# Mutating a minibinder against a bacterial peroxiredoxin

Target, a peroxiredoxin from Pseudomonadota: KKPMDFSLQQALKKGPVVLYFFPAAFTKGCTLEAHDFAEATDQFNKLGATVVGVTAGNIDQVDKFSEVECRNKFAVAADPGAKVAGEYQTQMQMNGKTLSDRTSFVIAPDGKILLSYTDRNPDAHIEKTMAAVKQYAQTHS

Starting minibinder: MTLEEAREEVKKRLSPEEFEAVERDYDREAAKFRARGMSERELKNLGRMHYLELIFGLPPDPDEHPEFREYLDSLRDDQ

Co-folded model of the target and the binder:
Amino acid sequence: KKPMDFSLQQALKKGPVVLYFFPAAFTKGCTLEAHDFAEATDQFNKLGATVVGVTAGNIDQVDKFSEVECRNKFAVAADPGAKVAGEYQTQMQMNGKTLSDRTSFVIAPDGKILLSYTDRNPDAHIEKTMAAVKQYAQTHS
Amino acid sequence: MTLEEAREEVKKRLSPEEFEAVERDYDREAAKFRARGMSERELKNLGRMHYLELIFGLPPDPDEHPEFREYLDSLRDDQ
Repeated sequence: KKPMDFSLQQALKKGPVVLYFFPAAFTKGCTLEAHDFAEATDQFNKLGATVVGVTAGNIDQVDKFSEVECRNKFAVAADPGAKVAGEYQTQMQMNGKTLSDRTSFVIAPDGKILLSYTDRNPDAHIEKTMAAVKQYAQTHS
Repeated sequence: MTLEEAREEVKKRLSPEEFEAVERDYDREAAKFRARGMSERELKNLGRMHYLELIFGLPPDPDEHPEFREYLDSLRDDQ
């Protein structure tokens, strides 16, 4: 429940990781995207992929967001100051705050980024990340 | 703050033309969300957020807006 409790390295031992950044917990677009990823999580897991969300906005509400909107299907990590977003070169400024842009990564177990997809519209993120995970599974099964 | 309370607050803040545009966006998004299979409860929550973001800014800051913090604190009871 503390910021950055998630360990990417531990998750990568299990398979590829879908690491998606979103601007802030409990906003309309981020809530819609969380719903979509929650609906898709069982399929990602069957393909060997772990889904994790990351946000720098409203981070004191991240645990509640994970329970209510992500339905505990996947972990959501708090990113104070958007530091991790900066390491992934996906920071943006919104209303005077440094937050992450809406970017989804698919990361192979060796750390290679298989997909980097930035789109403020949440609609395509499931399709893009699922396609990358399927491609990885086909070539590493 | 309920969906209707939030909607009425936005209506007060905007011209009729601006509010009509807000309502058109709401209807278009609700149709897309319903087609995606979102429940009536989820649609109500997203509708409330549609108006709250216009009232409190994007992203809304619960430290500046106690009504938004109270709304967030209430969401666990809906599970």

The site centred on target residues Phe26 to Asp36, flanked by Asp60 to Glu69 and Met94 to Leu99. The binder faced it with helices 2, 3 and 4 and adjoining loops. Nothing here was made or tested; all structures and binding effects are predictions. Each candidate was built from and compared with the reference, the best design up to that point.

1. The first candidate had tyrosine in place of both Phe33, which lay against target Leu32 from helix 2, and Leu58, a loop residue touching target Thr27 and Met94. The modelled interaction grew stronger, and this became the reference. Both tyrosines kept the old contacts. Tyr33 added a hydrogen bond to target Asp123, while Tyr58 reached target Pro23 and hydrogen-bonded to Thr27 and, through backbone, Asn95. Either mutation could have supplied the gain.

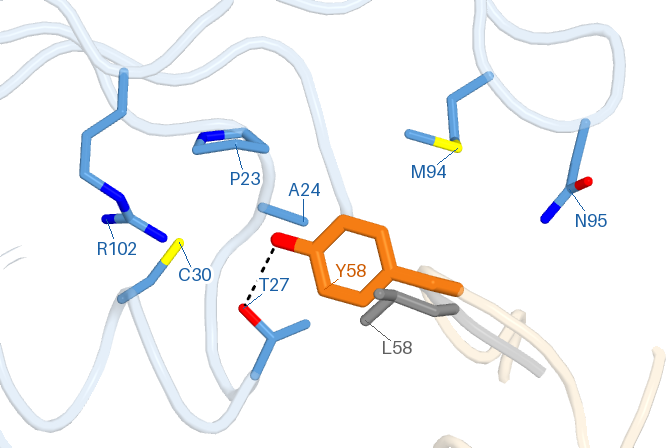
Tyrosine (orange) in place of Leu58 (gray), with target residues in blue, including Pro23, Thr27, Met94 and Asn95. The close-ups each come from a single predicted structure, whose polar contacts are dashed; a bond that most other predictions lack is treated as absent in the text.

2. Asparagine was put in place of Asp73, which grazed target Lys64 from helix 4. The modelled interaction was essentially unchanged, and the reference stood. Asparagine made equally little contact, suggesting that this charge contributed little.

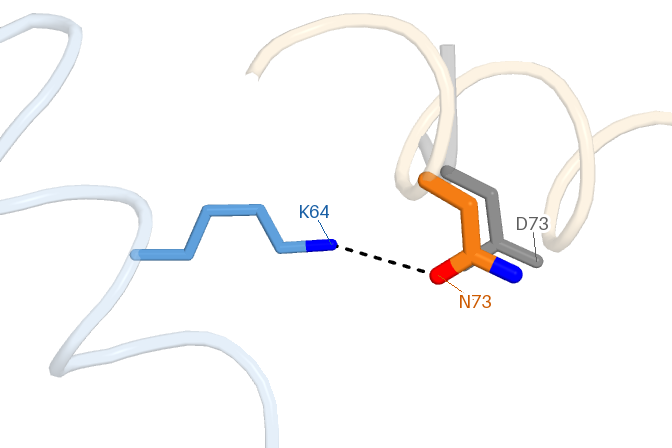
Asparagine in place of Asp73, near target Lys64.

3. Histidine in place of Tyr33 came with arginine in place of Tyr58, altering the rings against target Leu32 and target Pro23, Thr27 and Met94. The modelled interaction weakened, and both mutations were dropped. No reliable pose emerged. More polar side chains may have suited these largely nonpolar patches poorly.

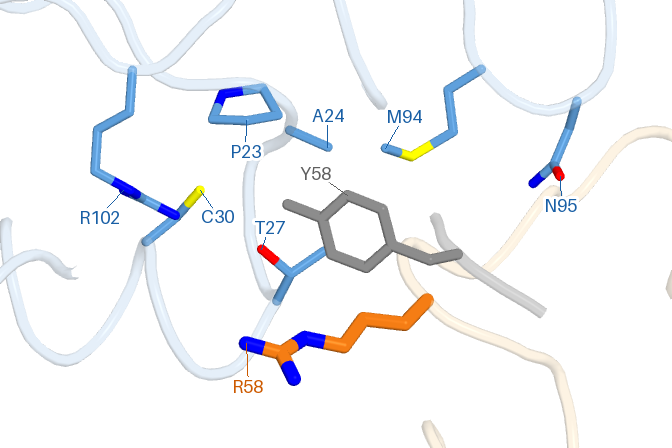
Arginine in place of Tyr58, with target Pro23, Thr27 and Met94.

4. Methionine in place of Glu29 altered a helix 2 residue that formed a salt bridge with target Lys28. The modelled interaction held level, so glutamate stayed. Methionine lay against target Lys28 and Leu32, perhaps repaying the lost charge pair with nonpolar contact.

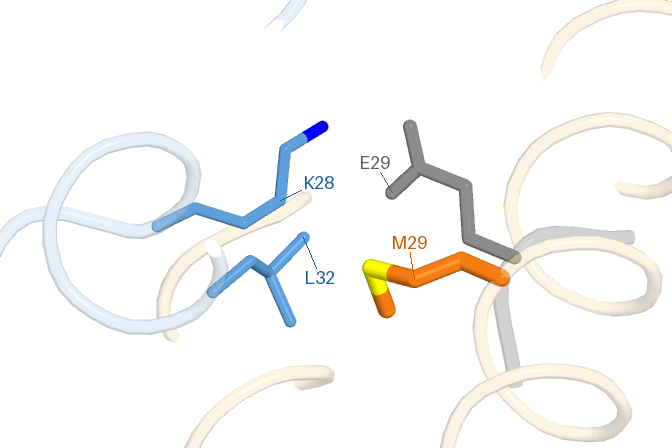
Methionine in place of Glu29, beside target Lys28 and Leu32.

5. This candidate carried glutamine in place of Glu53 and lysine in place of Leu72. From helix 3, Glu53 had touched target Thr27 and Lys28, hydrogen-bonding to the latter's backbone; from helix 4, Leu72 had rested on target Phe26 and Gln61. The modelled interaction became much weaker, and the pair was discarded. The binder could not be placed with confidence. Either losing the acid or putting a charge against Phe26 might have been responsible.

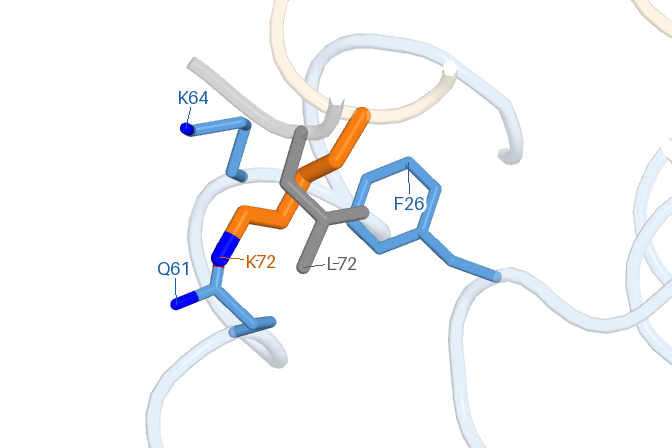
Lysine in place of Leu72, with target Phe26, Gln61 and Lys64.

6. Tryptophan was tried in place of Tyr58, the loop residue against target Pro23, Thr27 and Met94. Little changed in the modelled interaction, and tyrosine was retained. The larger ring kept that packing and reached target Met92, but lacked the hydrogen bond to Thr27. Either aromatic side chain apparently served.

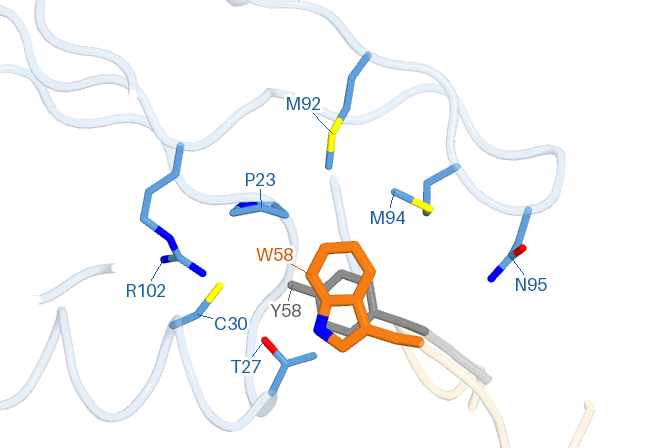
Tryptophan in place of Tyr58, among target Pro23, Thr27, Met92 and Met94.

7. Threonine in place of Glu29, the partner of target Lys28, was combined with isoleucine in place of Leu75, a loop residue on target Phe26. The result was a much stronger modelled interaction and a new reference. Thr29 touched target Leu32, and binder Asp25 took over the salt bridge to Lys28. Ile75 spread across target Phe26, Lys64 and Val68. Broader packing with the charge pair preserved may explain the gain, though neither mutation was tried alone.

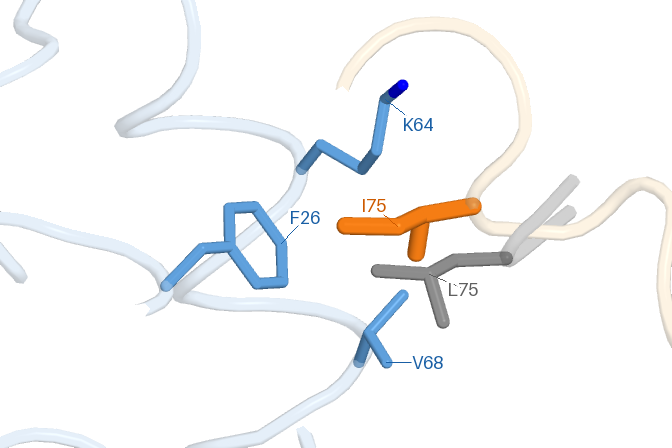
Isoleucine in place of Leu75, with target Phe26, Lys64 and Val68.

8. Leucine went in place of Pro62, a loop residue that only brushed target Asn58. The modelled interaction was weaker, so proline remained. Leucine touched target Asn58 and Gln61, but binder Met49 lost contact with target Thr27 and Lys28. Proline's rigidity may have helped to position the binder.

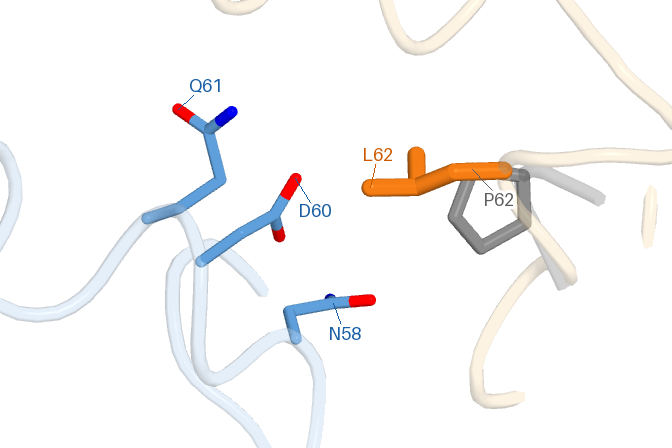
Leucine in place of Pro62, near target Asn58, Asp60 and Gln61.

9. Arginine in place of Glu53 and alanine in place of Leu72 changed the residues facing target Thr27 and Lys28, and target Phe26 and Gln61, respectively. A far weaker modelled interaction left the reference as it was. No dependable pose was found. Arginine cannot accept a backbone hydrogen bond as glutamate can, and alanine offers Phe26 little surface; either could have mattered.

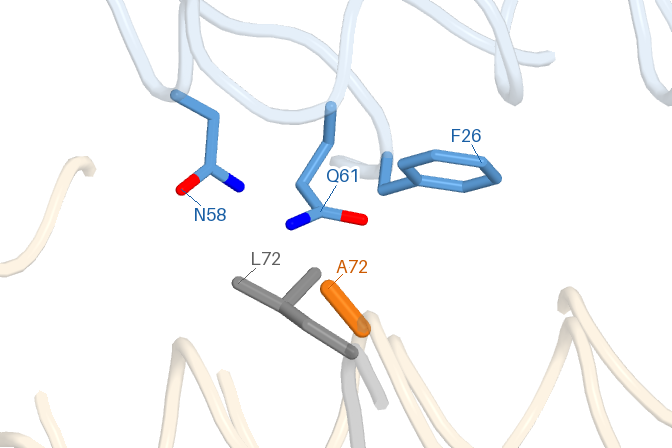
Alanine in place of Leu72, with target Phe26, Asn58 and Gln61.

10. Lysine in place of Glu42 reversed a helix 3 charge that sat close to the likewise negative target Glu69. This strengthened the modelled interaction and was carried forward. Lys42 hydrogen-bonded to the backbone of target Val68, and binder Arg36 gained a salt bridge to target Glu39. These contacts and relief from repulsion probably outweighed the new proximity to positive target Arg71.

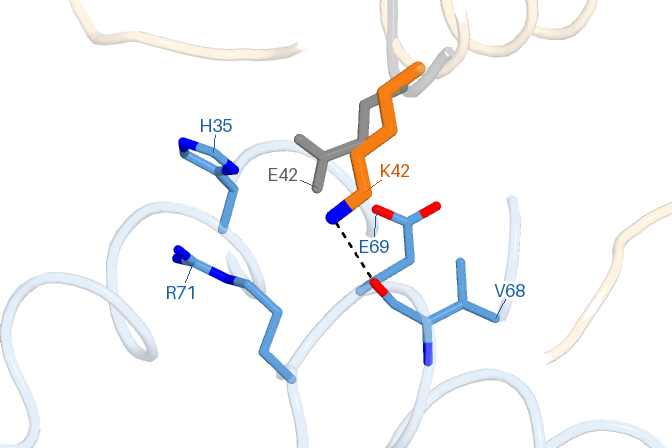
Lysine in place of Glu42, with target Val68, Glu69 and Arg71.

11. Serine was introduced in place of Tyr26, a helix 2 residue with no lasting target contact. The modelled interaction stayed about the same, and the mutation was not kept. Serine made no steady contact either, consistent with a position outside the interface.

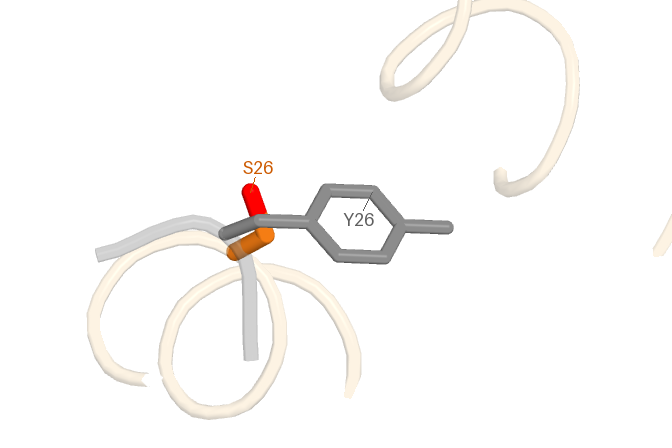
Serine in place of Tyr26, with no target residue close enough to show.

12. Asparagine in place of Asp77 neutralized a residue near the binder's C-terminus that touched target Glu67, a like charge. The modelled interaction weakened, and aspartate stayed. Asn77 had no steady contact, and binder Leu72 and Ile75 lost their backbone hydrogen bonds to target Lys64. The tail may have shifted, costing more than any relief from repulsion.

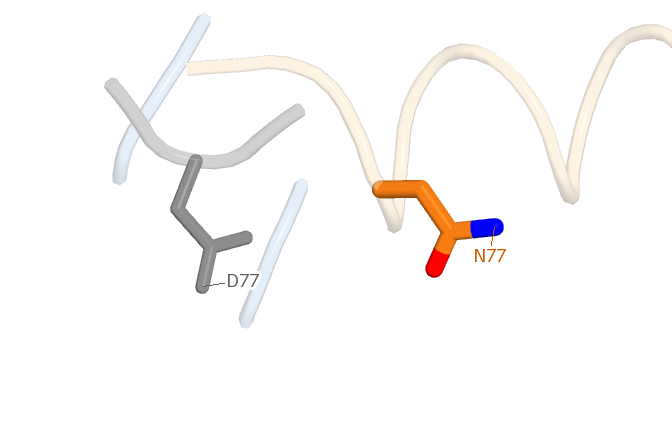
Asparagine in place of Asp77, with the old binder laid onto the new pose and no target residue close enough to show.

13. Methionine in place of Tyr33 accompanied glutamate in place of Pro60. Tyr33 by now lay against target Leu32, His35 and Asp36, hydrogen-bonding to the last; Pro60, in a loop, skimmed target Thr27 and Asn95. The modelled interaction weakened sharply, and neither mutation was kept. Met33 lost Asp36, while Glu60 engaged target Asn95, Lys97 and Leu99. Binder Met49 also left target Phe26 and Thr31. Losing the tyrosine's hydrogen bond or the proline's rigidity could account for the decline.

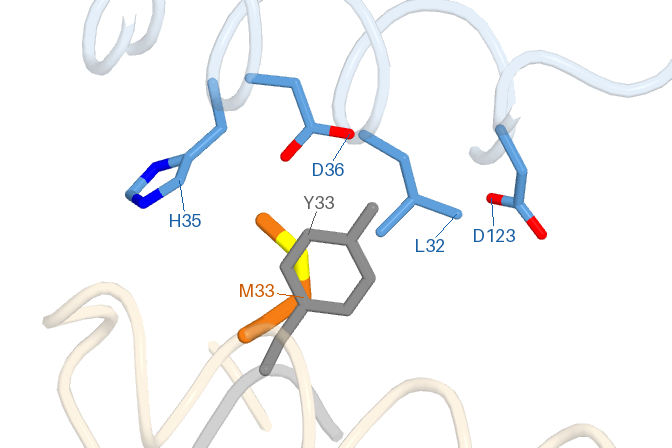
Methionine in place of Tyr33, with target Leu32, His35 and Asp36.

14. The next candidate had lysine in place of Tyr33, the ring on target Leu32, His35 and Asp36, and alanine in place of Phe56, which scarcely reached target Asn95 from helix 3. Its modelled interaction was much weaker, and it was set aside. Lys33 kept Leu32 and formed a salt bridge with Asp36 but lost His35; Ala56 made no steady contact. A charge may have been a poor exchange for the ring, or alanine may have left a gap within the binder.

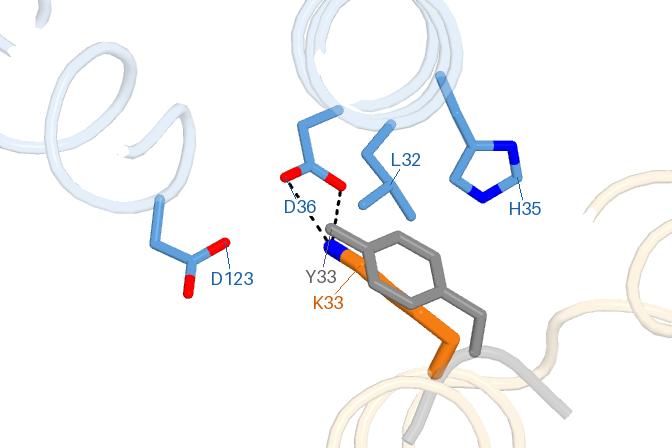
Lysine in place of Tyr33, beside target Leu32, His35 and Asp36.

15. Glutamate was set in place of His50, which touched and hydrogen-bonded to target Lys28 from helix 3. With a stronger modelled interaction, this candidate became the reference. Glu50 kept the packing and formed a salt bridge with Lys28. A full negative charge probably complemented the lysine better than histidine had.

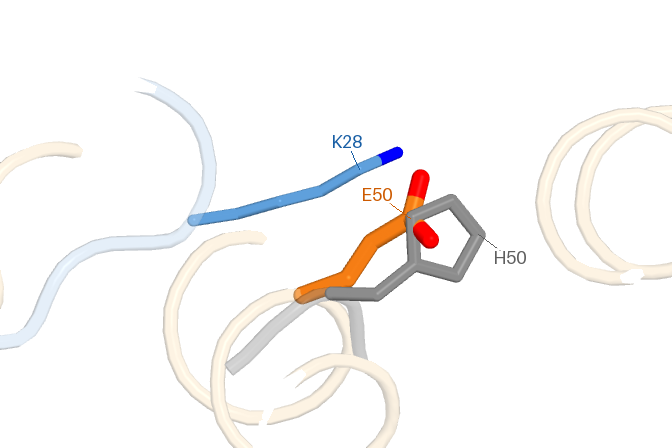
Glutamate in place of His50, next to target Lys28.

16. Tyrosine in place of Arg76 changed a tail residue in marginal contact with target Val68. The modelled interaction was far weaker, so arginine was retained. Tyrosine settled against target Lys64, and little else changed; the contacts did not explain so large a loss.

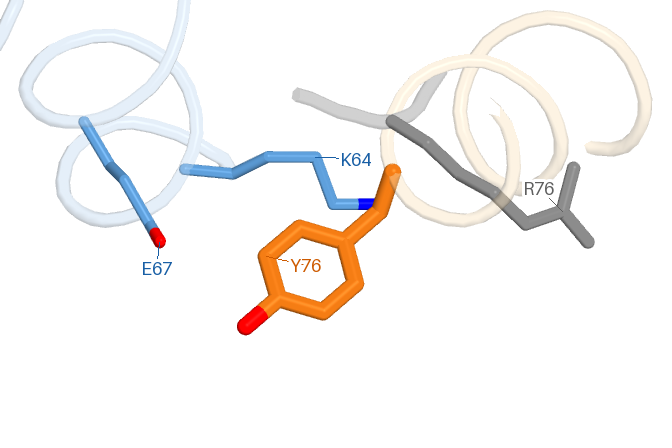
Tyrosine in place of Arg76, with target Lys64 and Glu67.

17. Leucine was placed at the helix 3 position of Phe56, which only just reached target Asn95. There was no appreciable change in the modelled interaction, and phenylalanine stayed. Leucine's contact was equally faint, suggesting that an aromatic ring was unnecessary here.

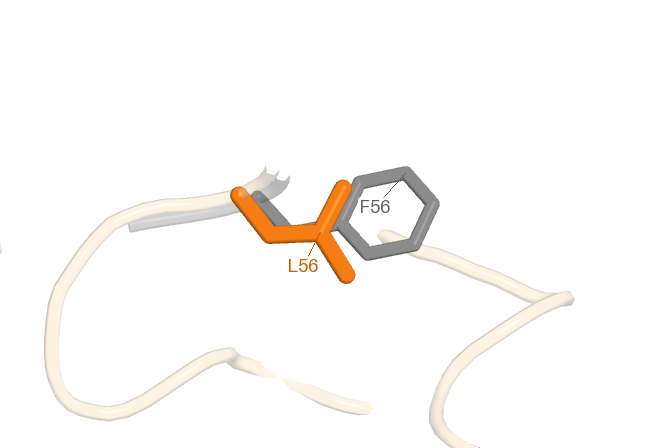
Leucine in place of Phe56, with no target residue close enough to show.

Candidate 15 was the best overall, with a confidently predicted interface and a much stronger modelled interaction than the starting design. It carried six mutations: Thr29, Tyr33, Lys42, Glu50, Tyr58 and Ile75.

Final minibinder: MTLEEAREEVKKRLSPEEFEAVERDYDRTAAKYRARGMSERKLKNLGRMEYLELIFGYPPDPDEHPEFREYLDSIRDDQ

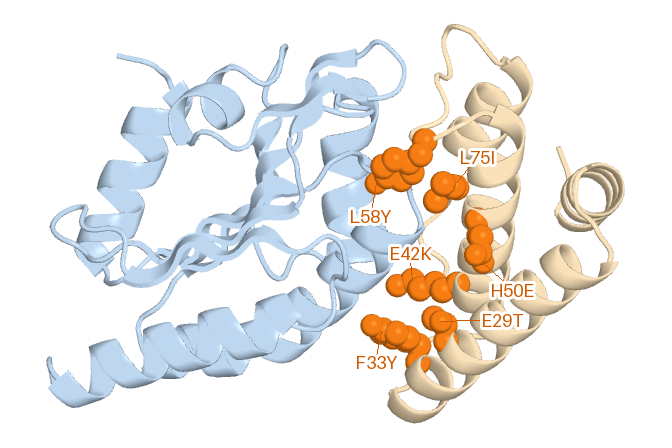
The final complex, with the target pale blue, the binder pale orange and the mutated side chains as orange spheres.

The predictions favored acids around target Lys28: binder Asp25 and Glu50 for its charge, and Glu53 for its backbone. They favored nonpolar side chains over target Phe26, supplied by binder Met49, Leu72 and Ile75. At binder position 58, tyrosine or tryptophan suited target Pro23, Thr27 and Met94. At position 33, tyrosine offered both packing on target Leu32 and His35 and a hydrogen bond to Asp36. At position 42, lysine was preferred to an acid near target Glu69.

The predictions disfavored replacing binder Glu53 and Leu72 together, and every candidate that replaced Tyr33 fared worse, although a second mutation was always present. They also argued against leucine at 62, asparagine at 77 and tyrosine at 76, even though the replaced residues lay at the edge of the interface and two of the substitutes added contacts.